Substitutions in a minibinder designed against a Parashewanella N-acetyltransferase

The target is an N-acetyltransferase from Parashewanella, possibly a single domain of it: MPDLMYREAKTQDWNFINLLNVNELKEHLNALWPYQNDRDQLSRIKRSKFYQCHSKIITYQDVDIGYISMKNTDTELVIEEFVLWYDDDEDEIATSVIEQLIIEPLTSGAQVISKARLNHPQIEVYERLGFRRYLETENRVYLRKII

The starting minibinder is: SEKRRLLKRALALASELFDELDEAEKAGDKEQVKTLFSVLVTLRNFGEAAAQSSAERVRSGEFDIPEEVARAKAALGDQNPDAIEVLDAIAKLN

The two are predicted to dock like this:
Amino acid sequence: MPDLMYREAKTQDWNFINLLNVNELKEHLNALWPYQNDRDQLSRIKRSKFYQCHSKIITYQDVDIGYISMKNTDTELVIEEFVLWYDDDEDEIATSVIEQLIIEPLTSGAQVISKARLNHPQIEVYERLGFRRYLETENRVYLRKII
Amino acid sequence: SEKRRLLKRALALASELFDELDEAEKAGDKEQVKTLFSVLVTLRNFGEAAAQSSAERVRSGEFDIPEEVARAKAALGDQNPDAIEVLDAIAKLN
């Protein structure tokens, strides 16, 4: 994908990331409405997401189309969030992002963990890239690949 | 393309609305918070619908963008003419 580019997410990208997560933010606020005594709760949730993850903005043909958030632990790379606005019929963009940002840069033997909502189309993208399911909860599927 | 330009306009609007959302939360204005979330969710769903490969492959979770726009406009009333203009353009595209 020659038109696919990446940049480190910065504070000016907060509103883009928050838009892509707006349903999650709404769910958090709705859970707190009966007990809302703290008038900056939304700000805290947004700040927490941004500072806990290393995020890259994904651009296609000079348009921001999504982001990917990753966290390194001592033993593995965890893909915490991977959200695209622009996806094609064959998930070609999603495949290219994971190949270019995750698989190609890592050393042989490295472990990568990904997660997706139950039945999300991106699960098939991960599986075609050699990720295997290893845990399933009520609303999440966790996948793992050894590079 | 017109869809890409509209998505850029939607993102610019979302940026402004998140600032208004923070102010509404600080003011304790729960009705304004609900209104702003309705618009923001509509913008998010438009972006996701625009990115989906085919409506026939996403049966459950398919978005009714014109209906969402109508609901968001009703909640806004006349308070944000720029948001109404963006929402109208979104509905026409869908």

All structures here are generated by a model, and their effects on binding are computed rather than measured.

The first step, p.Ser15Asp + p.Phe37Leu + p.Glu48Leu + p.Ser53Ala, is predicted to impair binding, so the starting design remains the current lead. Phe37, in the binder's second helix, lies against target Val22, Leu25, Lys26, Leu29 and Leu42, whereas the smaller leucine only grazes Val22 and Leu29. Asp15 keeps the serine's hydrogen bonds to target Asn15, Leu48 settles against target Trp85, and Ala53 gives up a marginal contact. Lost aromatic packing is the likeliest cause, although it is not isolated.

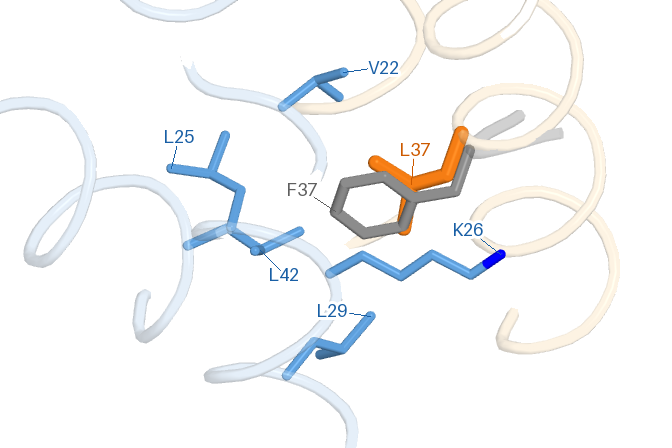
The site of p.Phe37Leu with target Val22, Leu25, Lys26, Leu29 and Leu42, showing the old side chain in gray, the new in orange and the target in blue. In every panel, a dashed line is a polar contact in that particular model; the text counts only contacts that most of the models share.

With p.Arg44Asp + p.Glu48Gln, the design is far less likely to bind, by the model, and is set aside. Binder Arg44 rests on target Leu19, Leu20 and Val22 and hydrogen-bonds to the Leu20 backbone, while binder Glu48 skims target Trp85. Aspartate shortens the side chain and reverses its charge, but the variant cannot be placed reliably, so its contacts offer no explanation.

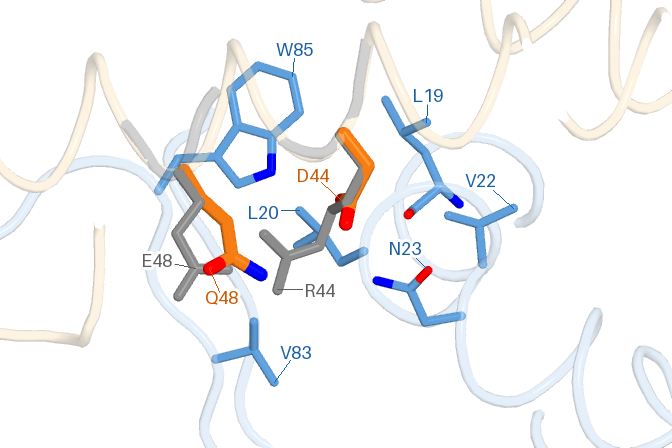
The p.Arg44Asp + p.Glu48Gln variant on the earlier pose, near target Leu19, Leu20, Val22 and Trp85.

The pair p.Ala14Leu + p.Ala51Leu is predicted to be very harmful and is dropped. Binder Ala14 sits against target Leu19, and binder Ala51 against target Trp85 and Tyr86. No dependable complex emerges, perhaps because one or both of these close contacts leave no room for leucine.

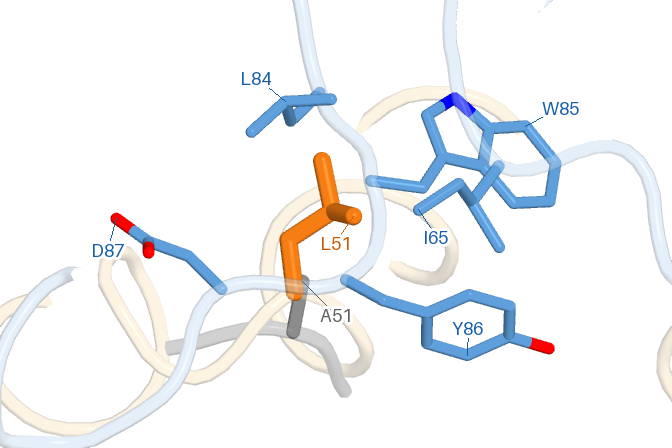
Here p.Ala51Leu is laid onto the earlier pose beside target Trp85 and Tyr86.

Next, p.Leu7Val + p.Lys34Ile + p.Asn45Asp + p.Arg57Val is expected to reduce affinity sharply, leaving the current lead unchanged. Of these binder residues, only Leu7 makes substantial contact, with target Trp85 and Tyr86. Valine may be too short to reach those rings, but the variant's placement is too uncertain to assign blame.

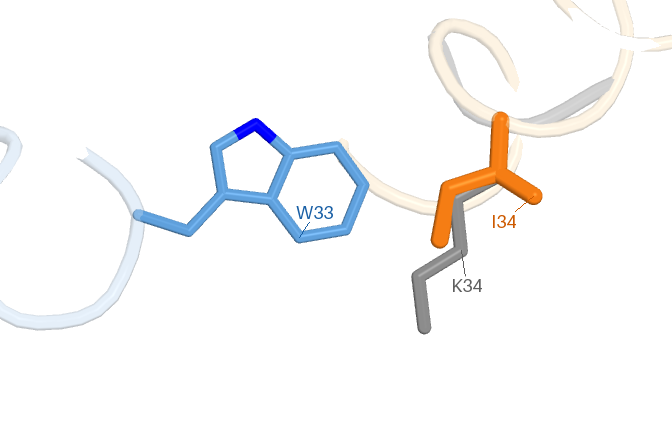
The variant carrying p.Lys34Ile, superposed on the earlier pose near target Trp33.

The combination p.Lys30Gln + p.Phe37Leu + p.Gly47Ala + p.Arg57Glu is predicted to impair binding severely and is discarded. It again removes the binder's Phe37 ring, and it adds a methyl group where binder Gly47 approaches target Trp85. Either could matter, though without a credible pose neither can be separated from the charge changes at 30 and 57.

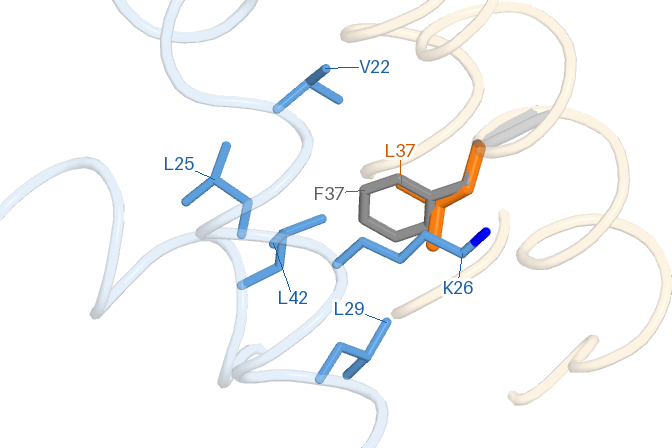
An overlay of p.Phe37Leu on the earlier pose, with target Val22, Leu25, Lys26, Leu29 and Leu42.

The step p.Leu11Gln + p.Glu48Gln is predicted to improve binding and becomes the current lead. In the binder's first helix, Gln11 keeps the leucine's contact with target Phe16, adds Trp85 and hydrogen-bonds to the Asp64 backbone. Binder Gln48 now rests against target Trp85, and binder Lys8 gains a salt bridge and a backbone hydrogen bond with target Asp62. Glutamine plausibly suits this acidic, aromatic region because it can pack and hydrogen-bond without adding negative charge, but the credit belongs to the pair.

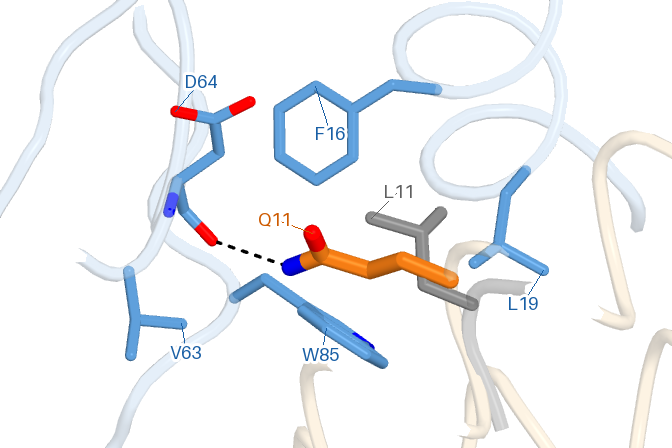
The surroundings of p.Leu11Gln, including target Phe16, Asp64 and Trp85.

By the model, p.Val41Asn + p.Gly47Met makes binding much less likely, and it is not kept. Asparagine puts a polar amide where binder Val41 meets the nonpolar target Val22, and methionine adds bulk near target Trp85. Both are plausible liabilities, but no trustworthy complex is available to distinguish them.

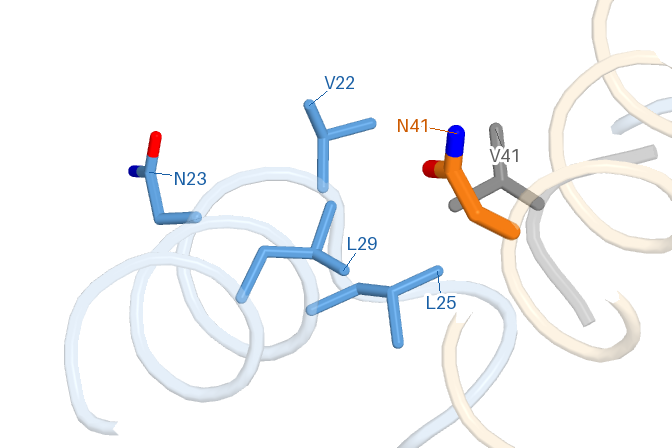
The position of p.Val41Asn relative to target Val22, Asn23, Leu25 and Leu29.

In contrast, p.Val41Ile + p.Ala50Val is predicted to be harmless, though without a gain that would replace the current lead. Binder Ile41 preserves the contact with target Val22 and extends to Asn23, while binder Val50 merely brushes target Val63. New hydrogen bonds around target Trp85 and Tyr86 may offset those lost at Gln61 and Asp62.

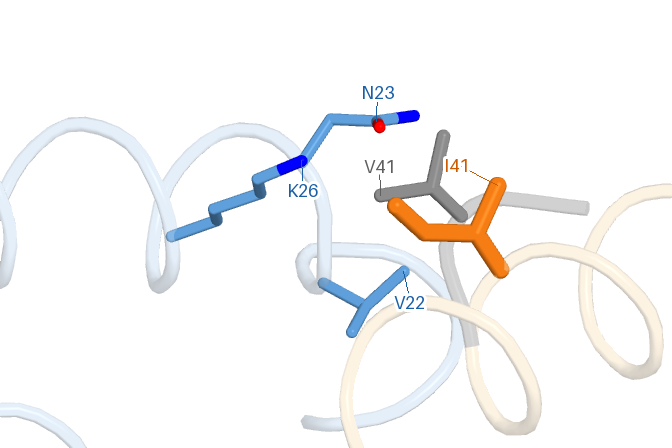
A view of p.Val41Ile alongside target Val22, Asn23 and Lys26.

A large drop in affinity is expected from p.Phe18Tyr + p.Ala49Leu, which is rejected. Binder Tyr18 retains the ring's contacts with target Asn15, Asn18, Leu19 and Leu25, adding Lys46 and a hydrogen bond to the Asn18 backbone. Binder position 49 makes no lasting contact either way. The salt bridge to target Asp62 and a contact with Trp33 disappear, but these changes hardly explain so large an effect.

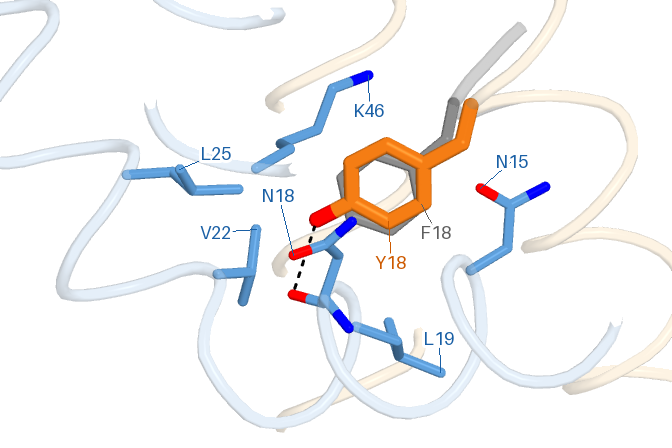
The ring at p.Phe18Tyr among target Asn15, Asn18, Leu19, Leu25 and Lys46.

Alone, p.Glu25Ile leaves predicted binding about the same and is not adopted. Binder Glu25 touches target Trp33, Arg39, Asp40 and Leu42 and hydrogen-bonds to the backbone of Gln41 and Leu42, whereas isoleucine contacts only Leu29. Neighbouring contacts also lapse, so this polar network seems to contribute less than its extent suggests.

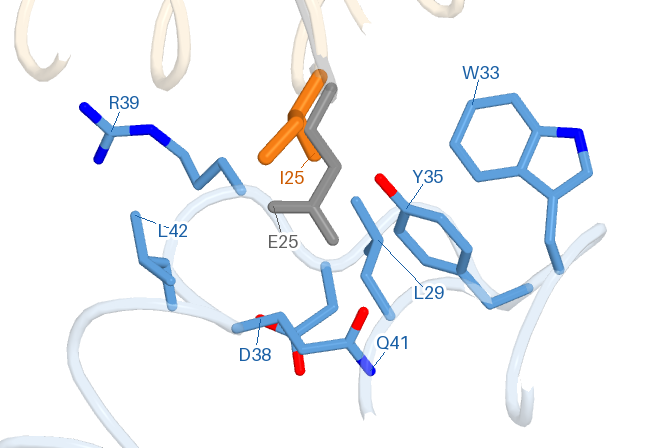
The site of p.Glu25Ile with target Leu29, Trp33, Arg39, Gln41 and Leu42.

The substitutions p.Leu40Lys + p.Ala49Leu are predicted to be strongly harmful, and the current lead stands. Lysine introduces a charge where binder Leu40 lightly touches target Leu19 and Val22, and the variant finds no convincing pose. That mismatch may be responsible, but p.Ala49Leu, shared with the Tyr18 variant, is also suspect.

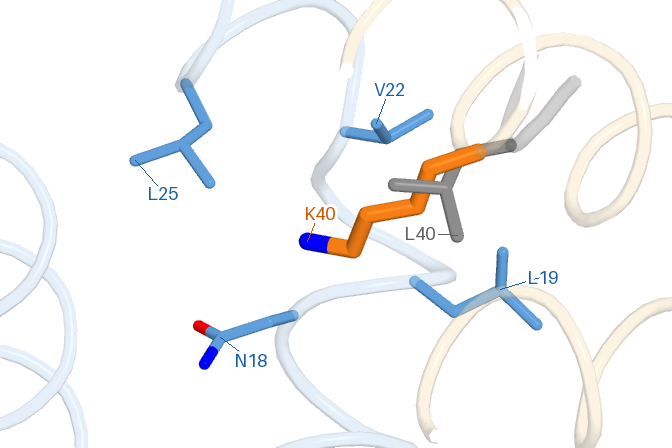
The p.Leu40Lys side chain, placed on the earlier pose near target Asn18, Leu19, Val22 and Leu25.

Introducing p.Ser15His + p.Asp22Leu + p.Glu25Gln + p.Ala50Ser is expected to reduce affinity, so none is retained. Binder His15 preserves the bonds to target Asn15, and Ser50 remains peripheral. Binder Leu22 trades the aspartate's salt bridge with target Lys46 for contact with Ser43, Gln25 loses the glutamate's hydrogen bonds, and the bridge to target Asp62 also goes. Since the last two losses are tolerated with Ile25, the Lys46 bridge is the more plausible cause.

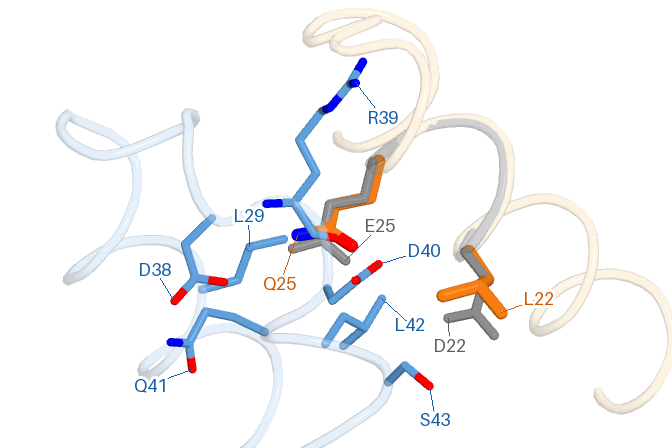
The pair p.Glu25Gln + p.Asp22Leu facing target Arg39, Asp40, Gln41, Leu42 and Ser43.

The set p.Lys30Arg + p.Val41Ile + p.Arg44Asp + p.Ser54Ile is expected to enhance affinity and becomes the current lead. Binder Arg30 and Ile41 maintain contacts with target Trp33 and Val22, respectively. Binder Asp44 still lies against target Leu19 and Val22, and its side chain now hydrogen-bonds to Trp85. Binder Ile54 reaches target Tyr60, Gln61 and Val63, where serine made no lasting contact, and this added nonpolar surface may outweigh the lost bonds to Asp62. Asp44 and Gln48, predicted to be very harmful together in the starting design, now coexist, so their effect evidently depends on the surrounding sequence.

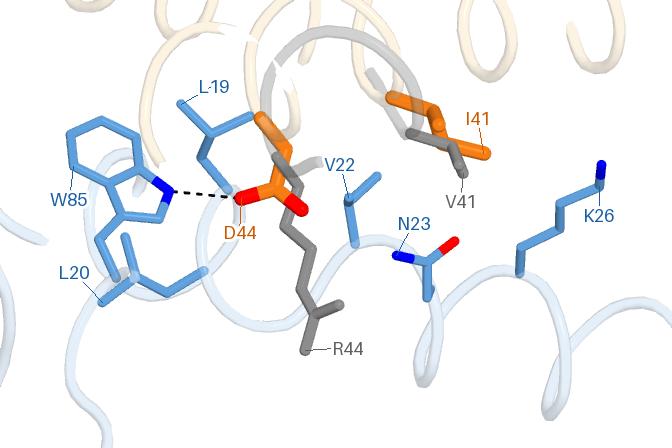
The pair p.Arg44Asp + p.Val41Ile with target Leu19, Val22, Asn23 and Trp85.

No appreciable change in binding is predicted for p.Glu25Leu + p.Gly28Asn, which is not carried forward. Binder Leu25 keeps only the contact with target Leu42, and Asn28, in the adjoining loop, loses a faint one with target Arg39. Hydrogen bonds gained to target Asn15, Asp62 and Asp64 may compensate, and the glutamate again appears replaceable.

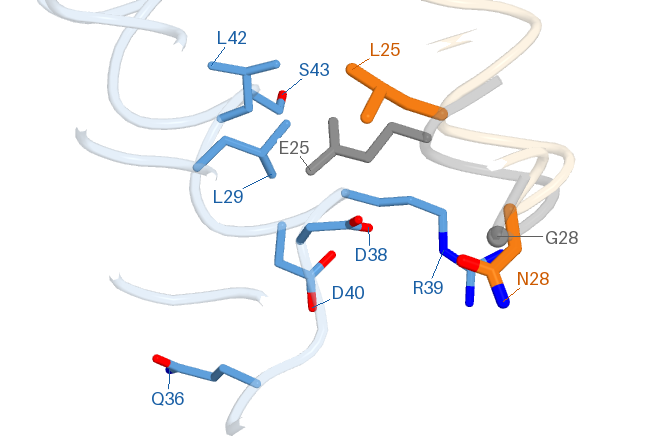
The sites of p.Glu25Leu + p.Gly28Asn near target Arg39, Asp40 and Leu42.

The single substitution p.Gly47Tyr is predicted to impair binding greatly and is dropped. Where glycine only skims target Trp85, tyrosine contacts Phe16 and Leu20 and makes a backbone hydrogen bond with Trp85. However, the binder shifts, and its Gln11 and Asp44 lose their interactions with that tryptophan. Together with the alanine and methionine variants, this suggests that the helix needs glycine here to sit close.

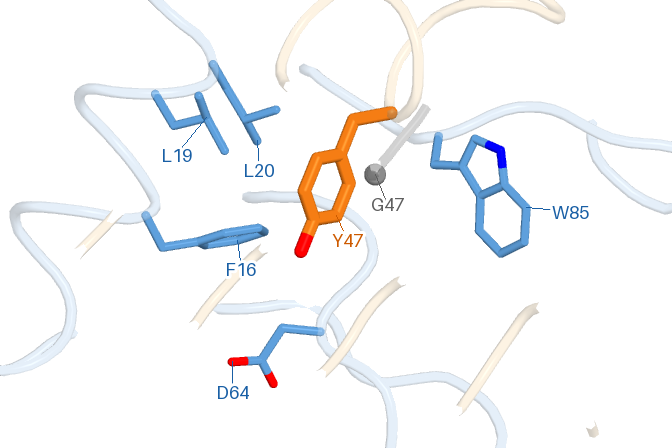
A close view of p.Gly47Tyr with target Phe16, Leu20 and Trp85.

With p.Ala55Thr, the design is more likely to bind, by the model, and becomes the current lead. Binder Ala55 scarcely reaches target Tyr60, Tyr86 and Ile93, whereas threonine fits against all of them and Ile65. Its small branched side chain probably fills this hydrophobic hollow well enough to outweigh a lost hydrogen bond to the target Gln61 backbone.

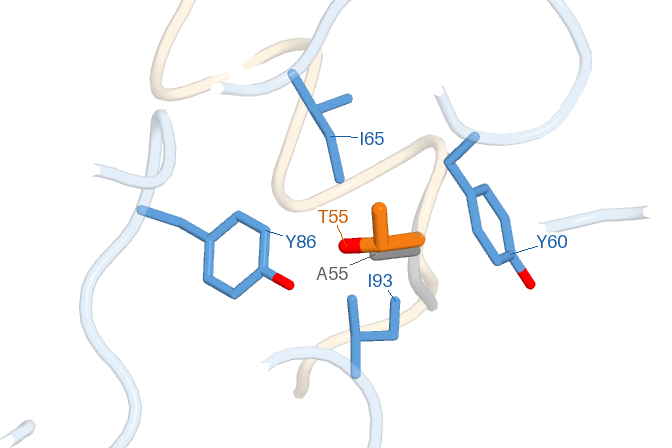
The site of p.Ala55Thr among target Tyr60, Ile65, Tyr86 and Ile93.

At the same position, p.Thr55Leu is predicted to be harmful, so threonine stays. Leucine retains target Tyr60, Tyr86 and Ile93 but misses Ile65, and binder Arg57 loses contact with target Tyr86. Shape therefore seems to matter more here than hydrophobicity alone.

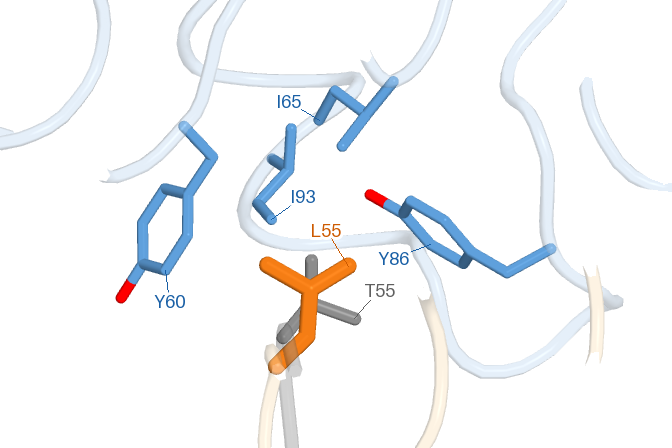
The site of p.Thr55Leu among target Tyr60, Ile65, Tyr86 and Ile93.

The best design overall carries p.Leu11Gln + p.Lys30Arg + p.Val41Ile + p.Arg44Asp + p.Glu48Gln + p.Ser54Ile + p.Ala55Thr. It is predicted to bind far better than the starting design, with a confidently modelled interface, and its sequence is: SEKRRLLKRAQALASELFDELDEAEKAGDREQVKTLFSVLITLDNFGQAAAQSITERVRSGEFDIPEEVARAKAALGDQNPDAIEVLDAIAKLN

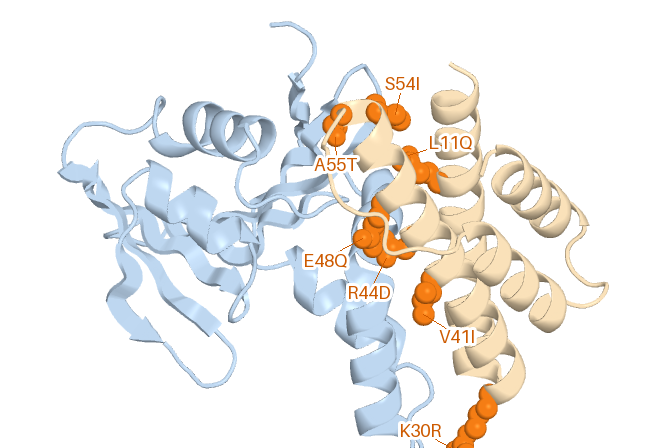
The whole final complex, with the target in pale blue, the binder in pale orange and side chains that differ from the start as orange spheres.

For this target, the predictions favor a binder that covers the helical surface around target Leu19, Val22, Leu25 and Leu42 with nonpolar side chains, here Ala14, Phe18, Phe37 and Ile41. Around target Trp85, they favor the binder's Leu7, Gln11 and Gln48, with small residues at 47 and 51. Binder Ile54 covers target Val63, and Thr55 suits the hollow formed by target Tyr60, Ile65, Tyr86 and Ile93 better than alanine or leucine. At the edges, binder Asp22 pairs with target Lys46, and binder Arg57 and Arg59 with target Asp91 and Asp88, while position 25 tolerates hydrophobic replacements.

The clearest things to avoid, by the model, are bulk at binder position 47 and leucine at 55. On weaker evidence from combined substitutions, the predictions also discourage shrinking Phe37, enlarging Ala14, Ala49 or Ala51, removing the charge of Asp22, and placing polar side chains at 40 or 41.